Student: A tyrosine on a loop is the only aromatic residue at this site on ribosome maturation factor RimP, from Pyrodictiaceae.

The target's sequence is: MREGGKLARLLEKALKPIVEALGIDINDVENLEIDPYGPRVVLEARPRRGRTRSVFLDASPDGVELVASLEAPRGLDPRELEERLAELLEESPETQGVEEYDVDYDPEAGEARITLHARLVAELPGVGELERLLEEALGGLQTGGRTAK

The starting design, a 94-residue minibinder, is: MSIKEKILEEIKKEFPDYDIVILFIKYPSLGYSDVNVLFYNIKEEEVEELKEKILSIIEKYIDTKEYDIDVSVEYDPEDNVYIIVFTITKKKLN

Computed backbone of the complex, before any changes:
Amino acid sequence: MREGGKLARLLEKALKPIVEALGIDINDVENLEIDPYGPRVVLEARPRRGRTRSVFLDASPDGVELVASLEAPRGLDPRELEERLAELLEESPETQGVEEYDVDYDPEAGEARITLHARLVAELPGVGELERLLEEALGGLQTGGRTAK
Amino acid sequence: MSIKEKILEEIKKEFPDYDIVILFIKYPSLGYSDVNVLFYNIKEEEVEELKEKILSIIEKYIDTKEYDIDVSVEYDPEDNVYIIVFTITKKKLN
């Protein structure tokens, strides 16, 4: 039988490093699933600040998957944005432990979805770094006032 | 605004200097879920007053005919503080 306070306190001590590493507010977590027999943790959050619309984390001894959906301008060239953001992800010091990167930009929805795989949650970049890299990628796509003329 | 967001907003308005966390937790292998409202870093002399005030806020949004609200107080010896936990679980329909 559950002891809400003891279990919630233990989860907070284990979960707090995860949300701190991701750079999200624990109160923006909408879904948390825990399987003590795996062990496995699934976390879904909808941050209220910044470009990040949602964060999904699936962590187990076999690995960690992070999916972040970030708000981006509509109507950009998907190939150009995806390639530039992927390059920045590979170059970032905060992604040294990431084993696999995937970027999927939807120009109609104005959304960039970043999927990362790592061995440990602590080896993943936080949402703030992902947002910074997206902003840098977007800045590189500008042609009108800074470099193309 | 969700019930979680309404509870959190009112509690933060009334107690802006406290650390408050609300977690909805599923336990798929056990087949149940609950909502936990946690107050951290509480001094011993504050515990009873905070329990009463916070329970009052939660009960504005949670129908106690449909939900059980369990209150527990835990001592954290590592940090020498108290934690107040409100666990909200849907009542069985028996």

How do they fit together?

Tutor: The structures and binding effects are all computed rather than measured, so they may be mistaken. That tyrosine, target Tyr37, lies against binder Ser29. The binder's first strand pairs with the target's backbone at Leu32 and Ile34, and its other strands face the target helix bearing Gly5, Ala8, Arg9 and Glu12. Each variant is compared with the working design, the best so far.

Student: Is the L23Y variant worse at binding than the starting design?

Tutor: No, it is predicted to be about equivalent. Binder Leu23, on the first strand, rests against target Ile26. Tyrosine keeps that contact, reaches target Glu12 and hydrogen-bonds to the backbone of target Ala8. However, binder Val21 and Leu38 lose their packing, which may cancel the gain. The starting design stays.

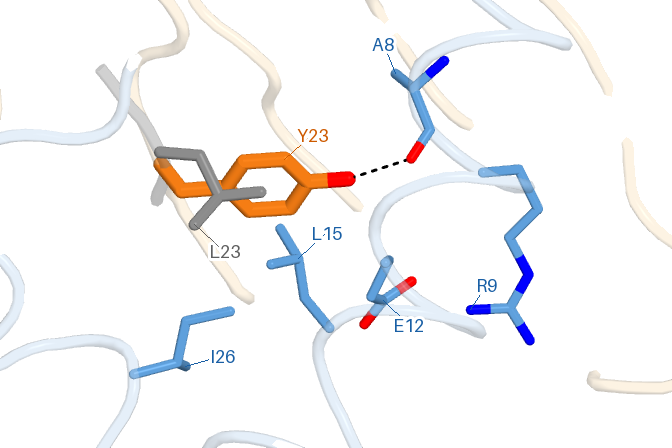
L23Y is shown with the old side chain in gray, the new one in orange, and target residues including Ala8, Glu12 and Ile26 in blue. The close-ups each come from a single predicted structure, whose polar contacts are dashed; some don't hold up in repeat predictions, and the text doesn't count them.

Student: Good or bad for binding: K26S/E74D?

Tutor: Good, by prediction, and this becomes the working design. Binder Ser26 keeps the first strand's backbone bonds to target Leu32 and Ile34, without lysine's packing against target Glu33. On the third strand, the shorter Asp74 trades a salt bridge with target Arg9 for hydrogen bonds to the backbone of target Gly5 and Lys6, while binder Tyr40 and Asp79 engage that arginine. Aspartate often suits the exposed amides at a helix's start, but neither edit can take the credit alone.

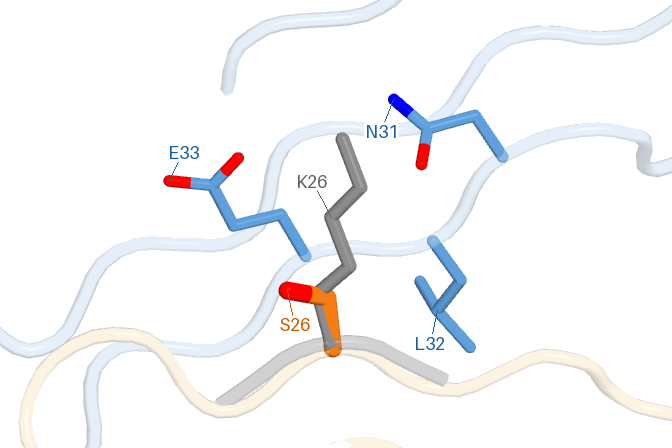
K26S is shown beside target Asn31, Leu32 and Glu33.

Student: If L23A/D79F were made, would binding suffer?

Tutor: Yes, it is expected to suffer badly. Binder Leu23 lies against target Glu12 and Ile26, and Asp79, in a binder loop, forms a salt bridge with target Arg9. Alanine offers less surface and phenylalanine no charge, so either could be costly. The variant cannot be placed reliably, leaving its contacts unknown.

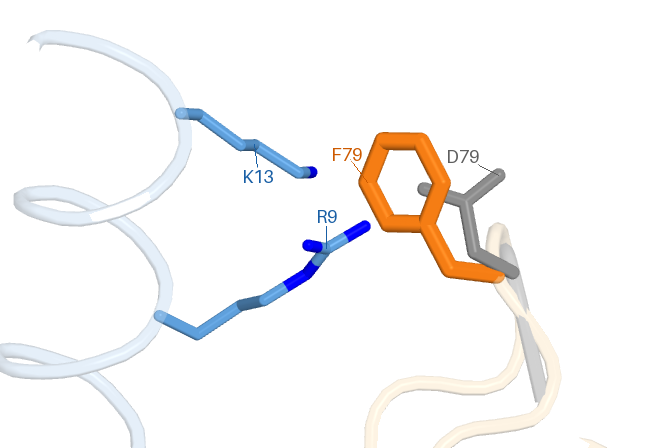
D79F is overlaid on the earlier design's pose near target Arg9 and Lys13.

Student: Does V21K/V85Y strengthen or weaken the complex?

Tutor: It greatly weakens the modelled complex. Binder Val21, on the first strand, touches target Ile26, and Val85, on the fourth, touches target Gly4. No dependable arrangement emerges afterward. A charge beside isoleucine or a large ring against the helix could be responsible.

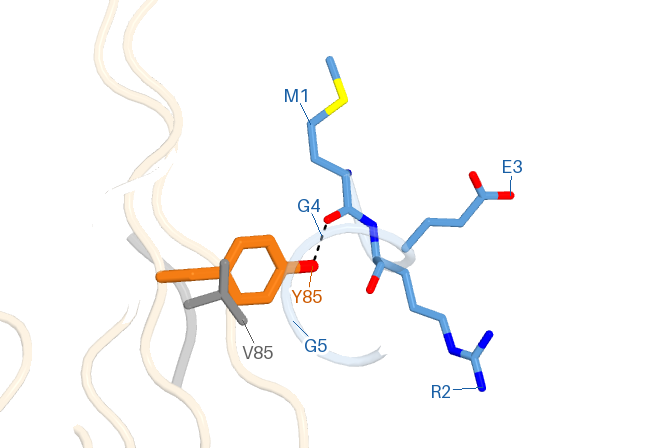
V85Y is shown with target Met1 through Gly5.

Student: Any binding benefit from D74I/D76S?

Tutor: None, it is a large predicted liability. On the binder's third strand, Asp74 bonds to the backbone of target Gly5 and Lys6, and Asp76 forms salt bridges with target Arg9 and Lys13. The new contacts are uncertain, but removing both carboxylates probably spoils the match to this positively charged stretch.

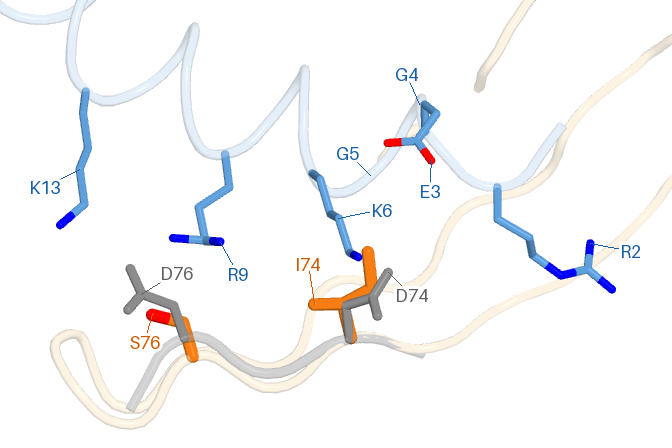
D74I/D76S is shown near target Gly5, Lys6, Arg9 and Lys13.

Student: Is the L8K variant worse at binding than the working design?

Tutor: No, its computed binding is much the same. Leu8, on the binder's first helix, only grazes target Asn27, whereas lysine hydrogen-bonds to the backbone of target Asn27 and Val29. Restraining a flexible side chain and stripping away its water may cost what those bonds earn. The edit is not kept.

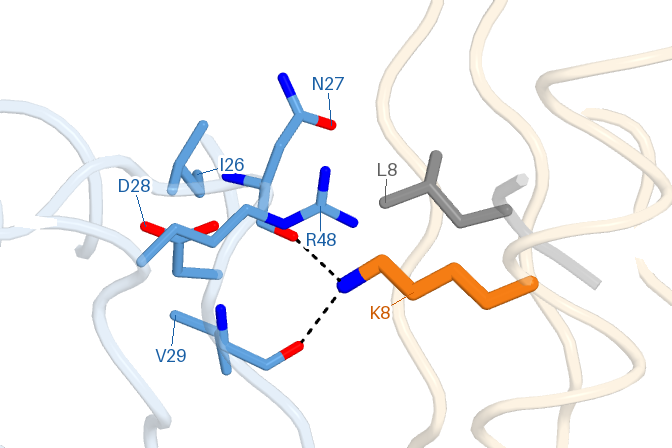
L8K is shown with target Asn27, Val29 and Arg48.

Student: Is D74K good or bad for binding?

Tutor: Very bad, the prediction says. Binder Asp74 accepts hydrogen bonds from the backbone of target Gly5 and Lys6, which lysine's side chain cannot do. There is no trustworthy structure for the variant, but this single edit suggests that positive charge is unwelcome at the start of that helix.

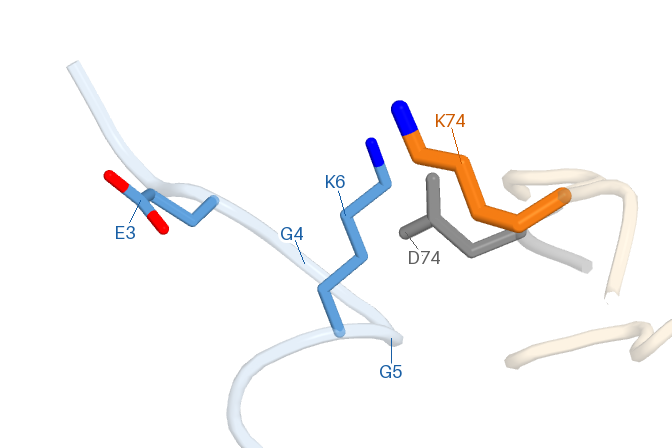
D74K is overlaid on the earlier design's pose beside target Glu3 through Lys6.

Student: Would binding suffer with I25V?

Tutor: No, predicted binding actually improves, and the edit joins the working design. Ile25, on the binder's first strand, nestles against target Leu32 and Ile34. Valine keeps both and adds target Leu11. Binder Leu30 also meets target Pro36, although contacts with target Leu7 and Arg2 disappear. A smaller side chain that still favors a strand may seat better in this hydrophobic patch.

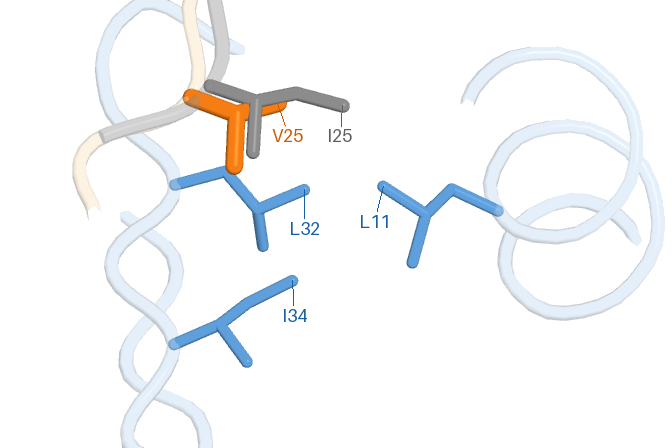
I25V is shown among target Leu11, Leu32 and Ile34.

Student: Does S29I strengthen or weaken the complex?

Tutor: It does neither in the model, so serine stays. In its binder loop, Ser29 hydrogen-bonds to target Asp35 and touches target Tyr37. Isoleucine lies against both but gives up the hydrogen bond, and binder Leu30 leaves target Pro36. It looks like an even trade.

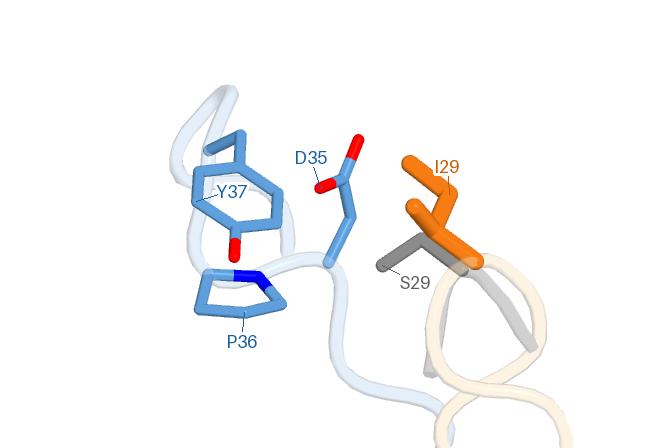
S29I is shown beside target Asp35, Pro36 and Tyr37.

Student: Is there any benefit from I22Q?

Tutor: None, it is a serious liability for predicted binding. Ile22, on the binder's first strand, bonds to target Asn27 through its backbone, which glutamine could also do. The variant has no reliable placement, and the contacts don't explain the loss.

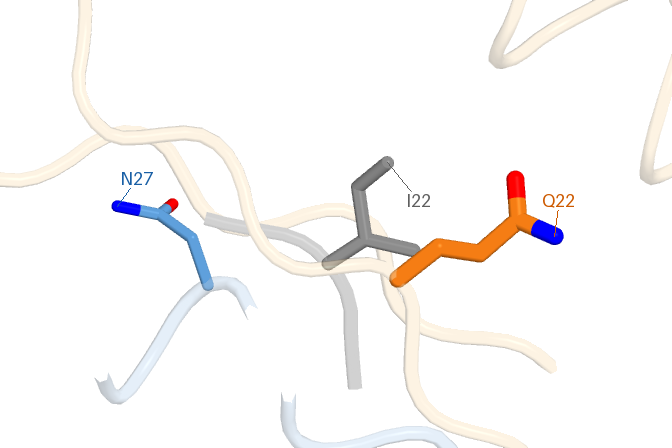
I22Q is shown next to target Asn27.

Student: Is the Y27L variant a worse binder than the working design?

Tutor: Yes, it is predicted to be worse. Tyr27, ending the binder's first strand, leans on target Ile34, which leucine scarcely reaches. Binder Lys4 and Glu5 also switch partners, with the glutamate gaining a salt bridge to target Arg48. That apparently fails to make up for the ring's reach and broad surface.

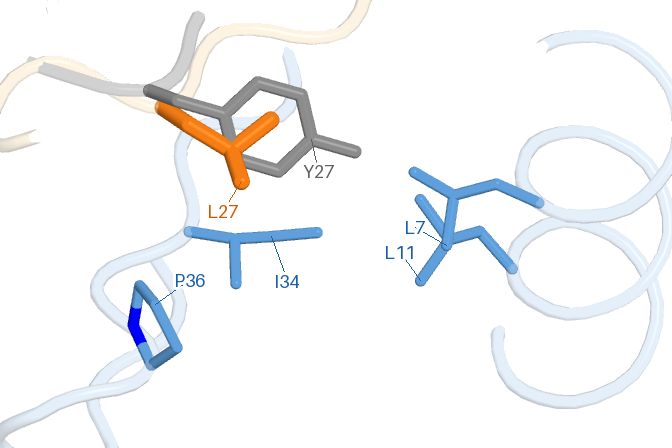
Y27L is shown with target Leu7, Leu11, Ile34 and Pro36.

Student: Good or bad for binding: L8V/L23H?

Tutor: Bad, by a wide computed margin. Binder Leu8 rests on target Glu30, while valine only brushes target Val29. Binder Leu23 contacts target Glu12, Leu15 and Ile26, while histidine contacts target Leu11 and Leu15. New salt bridges to target Asp28 and Arg48 don't rescue the variant. The cause could be lost helix packing, a polar ring among leucines, or both.

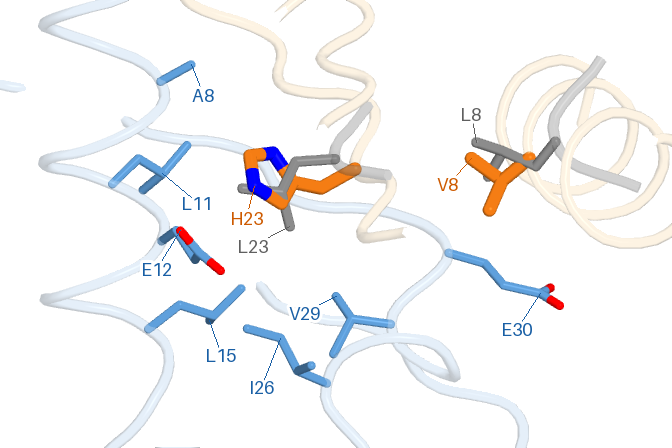
L8V/L23H is shown with target residues including Leu11, Leu15, Ile26, Val29 and Glu30.

Student: If D79Y/I83Q were made, would binding suffer?

Tutor: Yes, severely, according to the prediction. Tyrosine removes the charge that pairs binder Asp79 with target Arg9. Glutamine puts a polar group where Ile83, on the binder's fourth strand, covers target Gly5. Either could matter, and the resulting geometry is too uncertain to interpret.

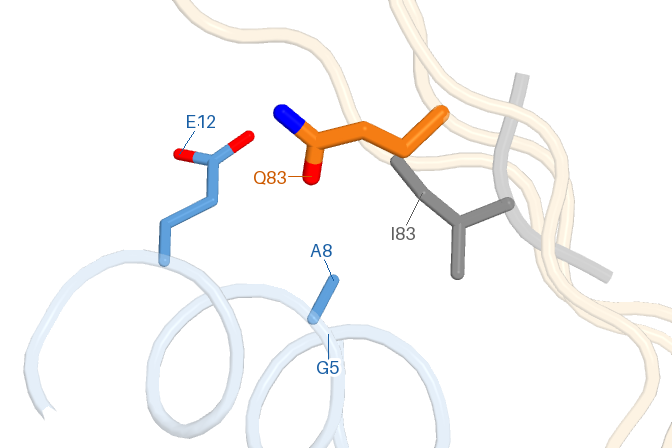
I83Q is shown near target Gly5, Ala8 and Glu12.

Student: Does S26N make the complex stronger or weaker?

Tutor: Neither, as modelled, and serine is retained. Both residues at binder position 26 make the backbone bonds to target Leu32 and Ile34. Asparagine loses the contact with target Glu33, while binder Glu78 gains a salt bridge with target Lys13. The backbone seems to do the main work here.

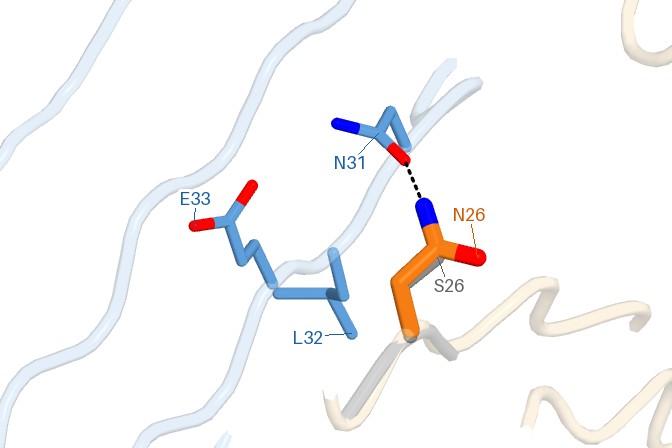
S26N is shown alongside target Asn31, Leu32 and Glu33.

Student: Any binding benefit from D79L/V85A?

Tutor: None, it is expected to do major harm, and no convincing complex emerges. Leucine cannot replace binder Asp79's salt bridge with target Arg9, and alanine shrinks binder Val85, which only skims target Gly4, Gly5 and Ala8. Every variant replacing Asp79 so far fares badly, which suggests its charge matters, but each carries a second edit.

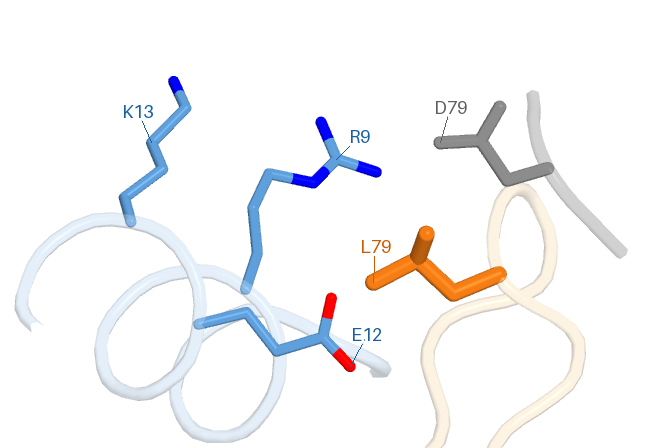
D79L is shown with target Arg9, Glu12 and Lys13.

Student: Is the F24E variant worse at binding?

Tutor: Yes, far worse in the prediction. Binder position 24, on the first strand, keeps its backbone bond to target Leu32, but binder Lys4, Glu5 and Leu8 lose contacts with target Asn31 and Glu30. Phenylalanine may help position the binder's helix, and an acid near target Glu30 could be repelled.

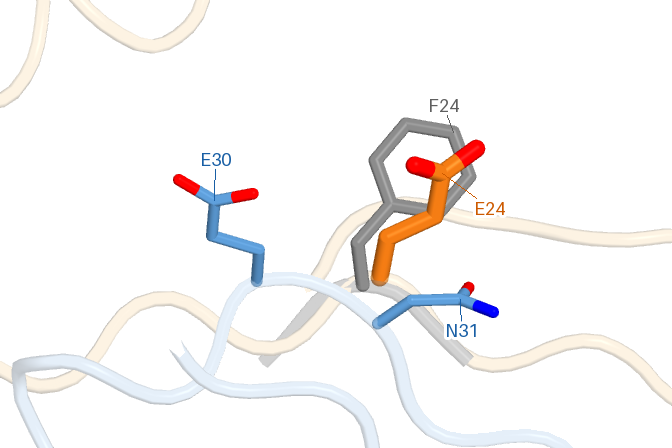
F24E is shown beside target Glu30 and Asn31.

Student: And I22K, good or bad for binding?

Tutor: Good, as computed, so it enters the working design. Binder Lys22 keeps isoleucine's backbone bond to target Asn27 and adds a hydrogen bond to that residue's backbone. Binder Glu9 gains a salt bridge with target Arg48, and binder Leu23 shifts from target Glu12 and Ile26 to Val29. Since glutamine fares so poorly here, polarity alone is no explanation; lysine's length or charge may be what helps.

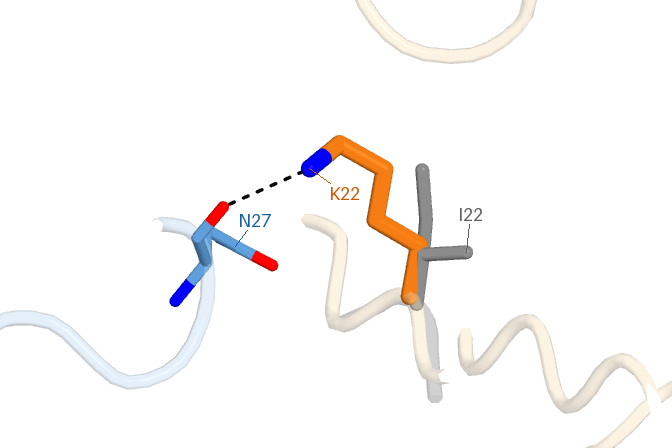
I22K is shown next to target Asn27.

Student: Which design comes out best overall?

Tutor: The one carrying I22K/I25V/K26S/E74D. It is predicted to bind far better than the start, and its interface is modelled with confidence.

Its sequence is: MSIKEKILEEIKKEFPDYDIVKLFVSYPSLGYSDVNVLFYNIKEEEVEELKEKILSIIEKYIDTKEYDIDVSVDYDPEDNVYIIVFTITKKKLN

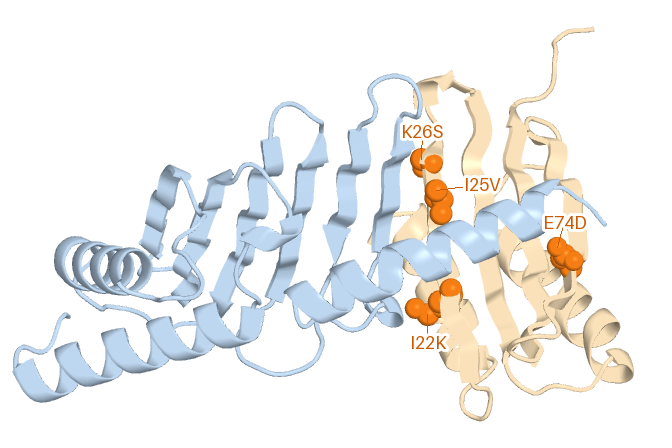
The whole final complex is shown with the target in pale blue, the binder in pale orange and the side chains that differ from the start as orange spheres.

Student: What does this target want from a binder?

Tutor: The predictions favor a binder strand that pairs with the backbone of target Leu32 and Ile34. Along it, they favor lysine at 22 beside target Asn27, leucine or tyrosine at 23, phenylalanine at 24, a compact valine at 25 in the hydrophobic patch, and tyrosine at 27 against target Ile34. Binder positions 8, 26 and 29 tolerate some change, though extra contacts there need not improve predicted binding.

Facing the target's first helix, they favor aspartates: binder Asp74 near target Gly5, Asp76 by target Arg9 and Lys13, and Asp79 by the same arginine. Support for the latter two comes only from paired edits, as it does for keeping valine at binder positions 21 and 85 and isoleucine at 83. The clearest things to avoid in the binder are lysine at 74, glutamate at 24, glutamine at 22 and, less severely, leucine at 27.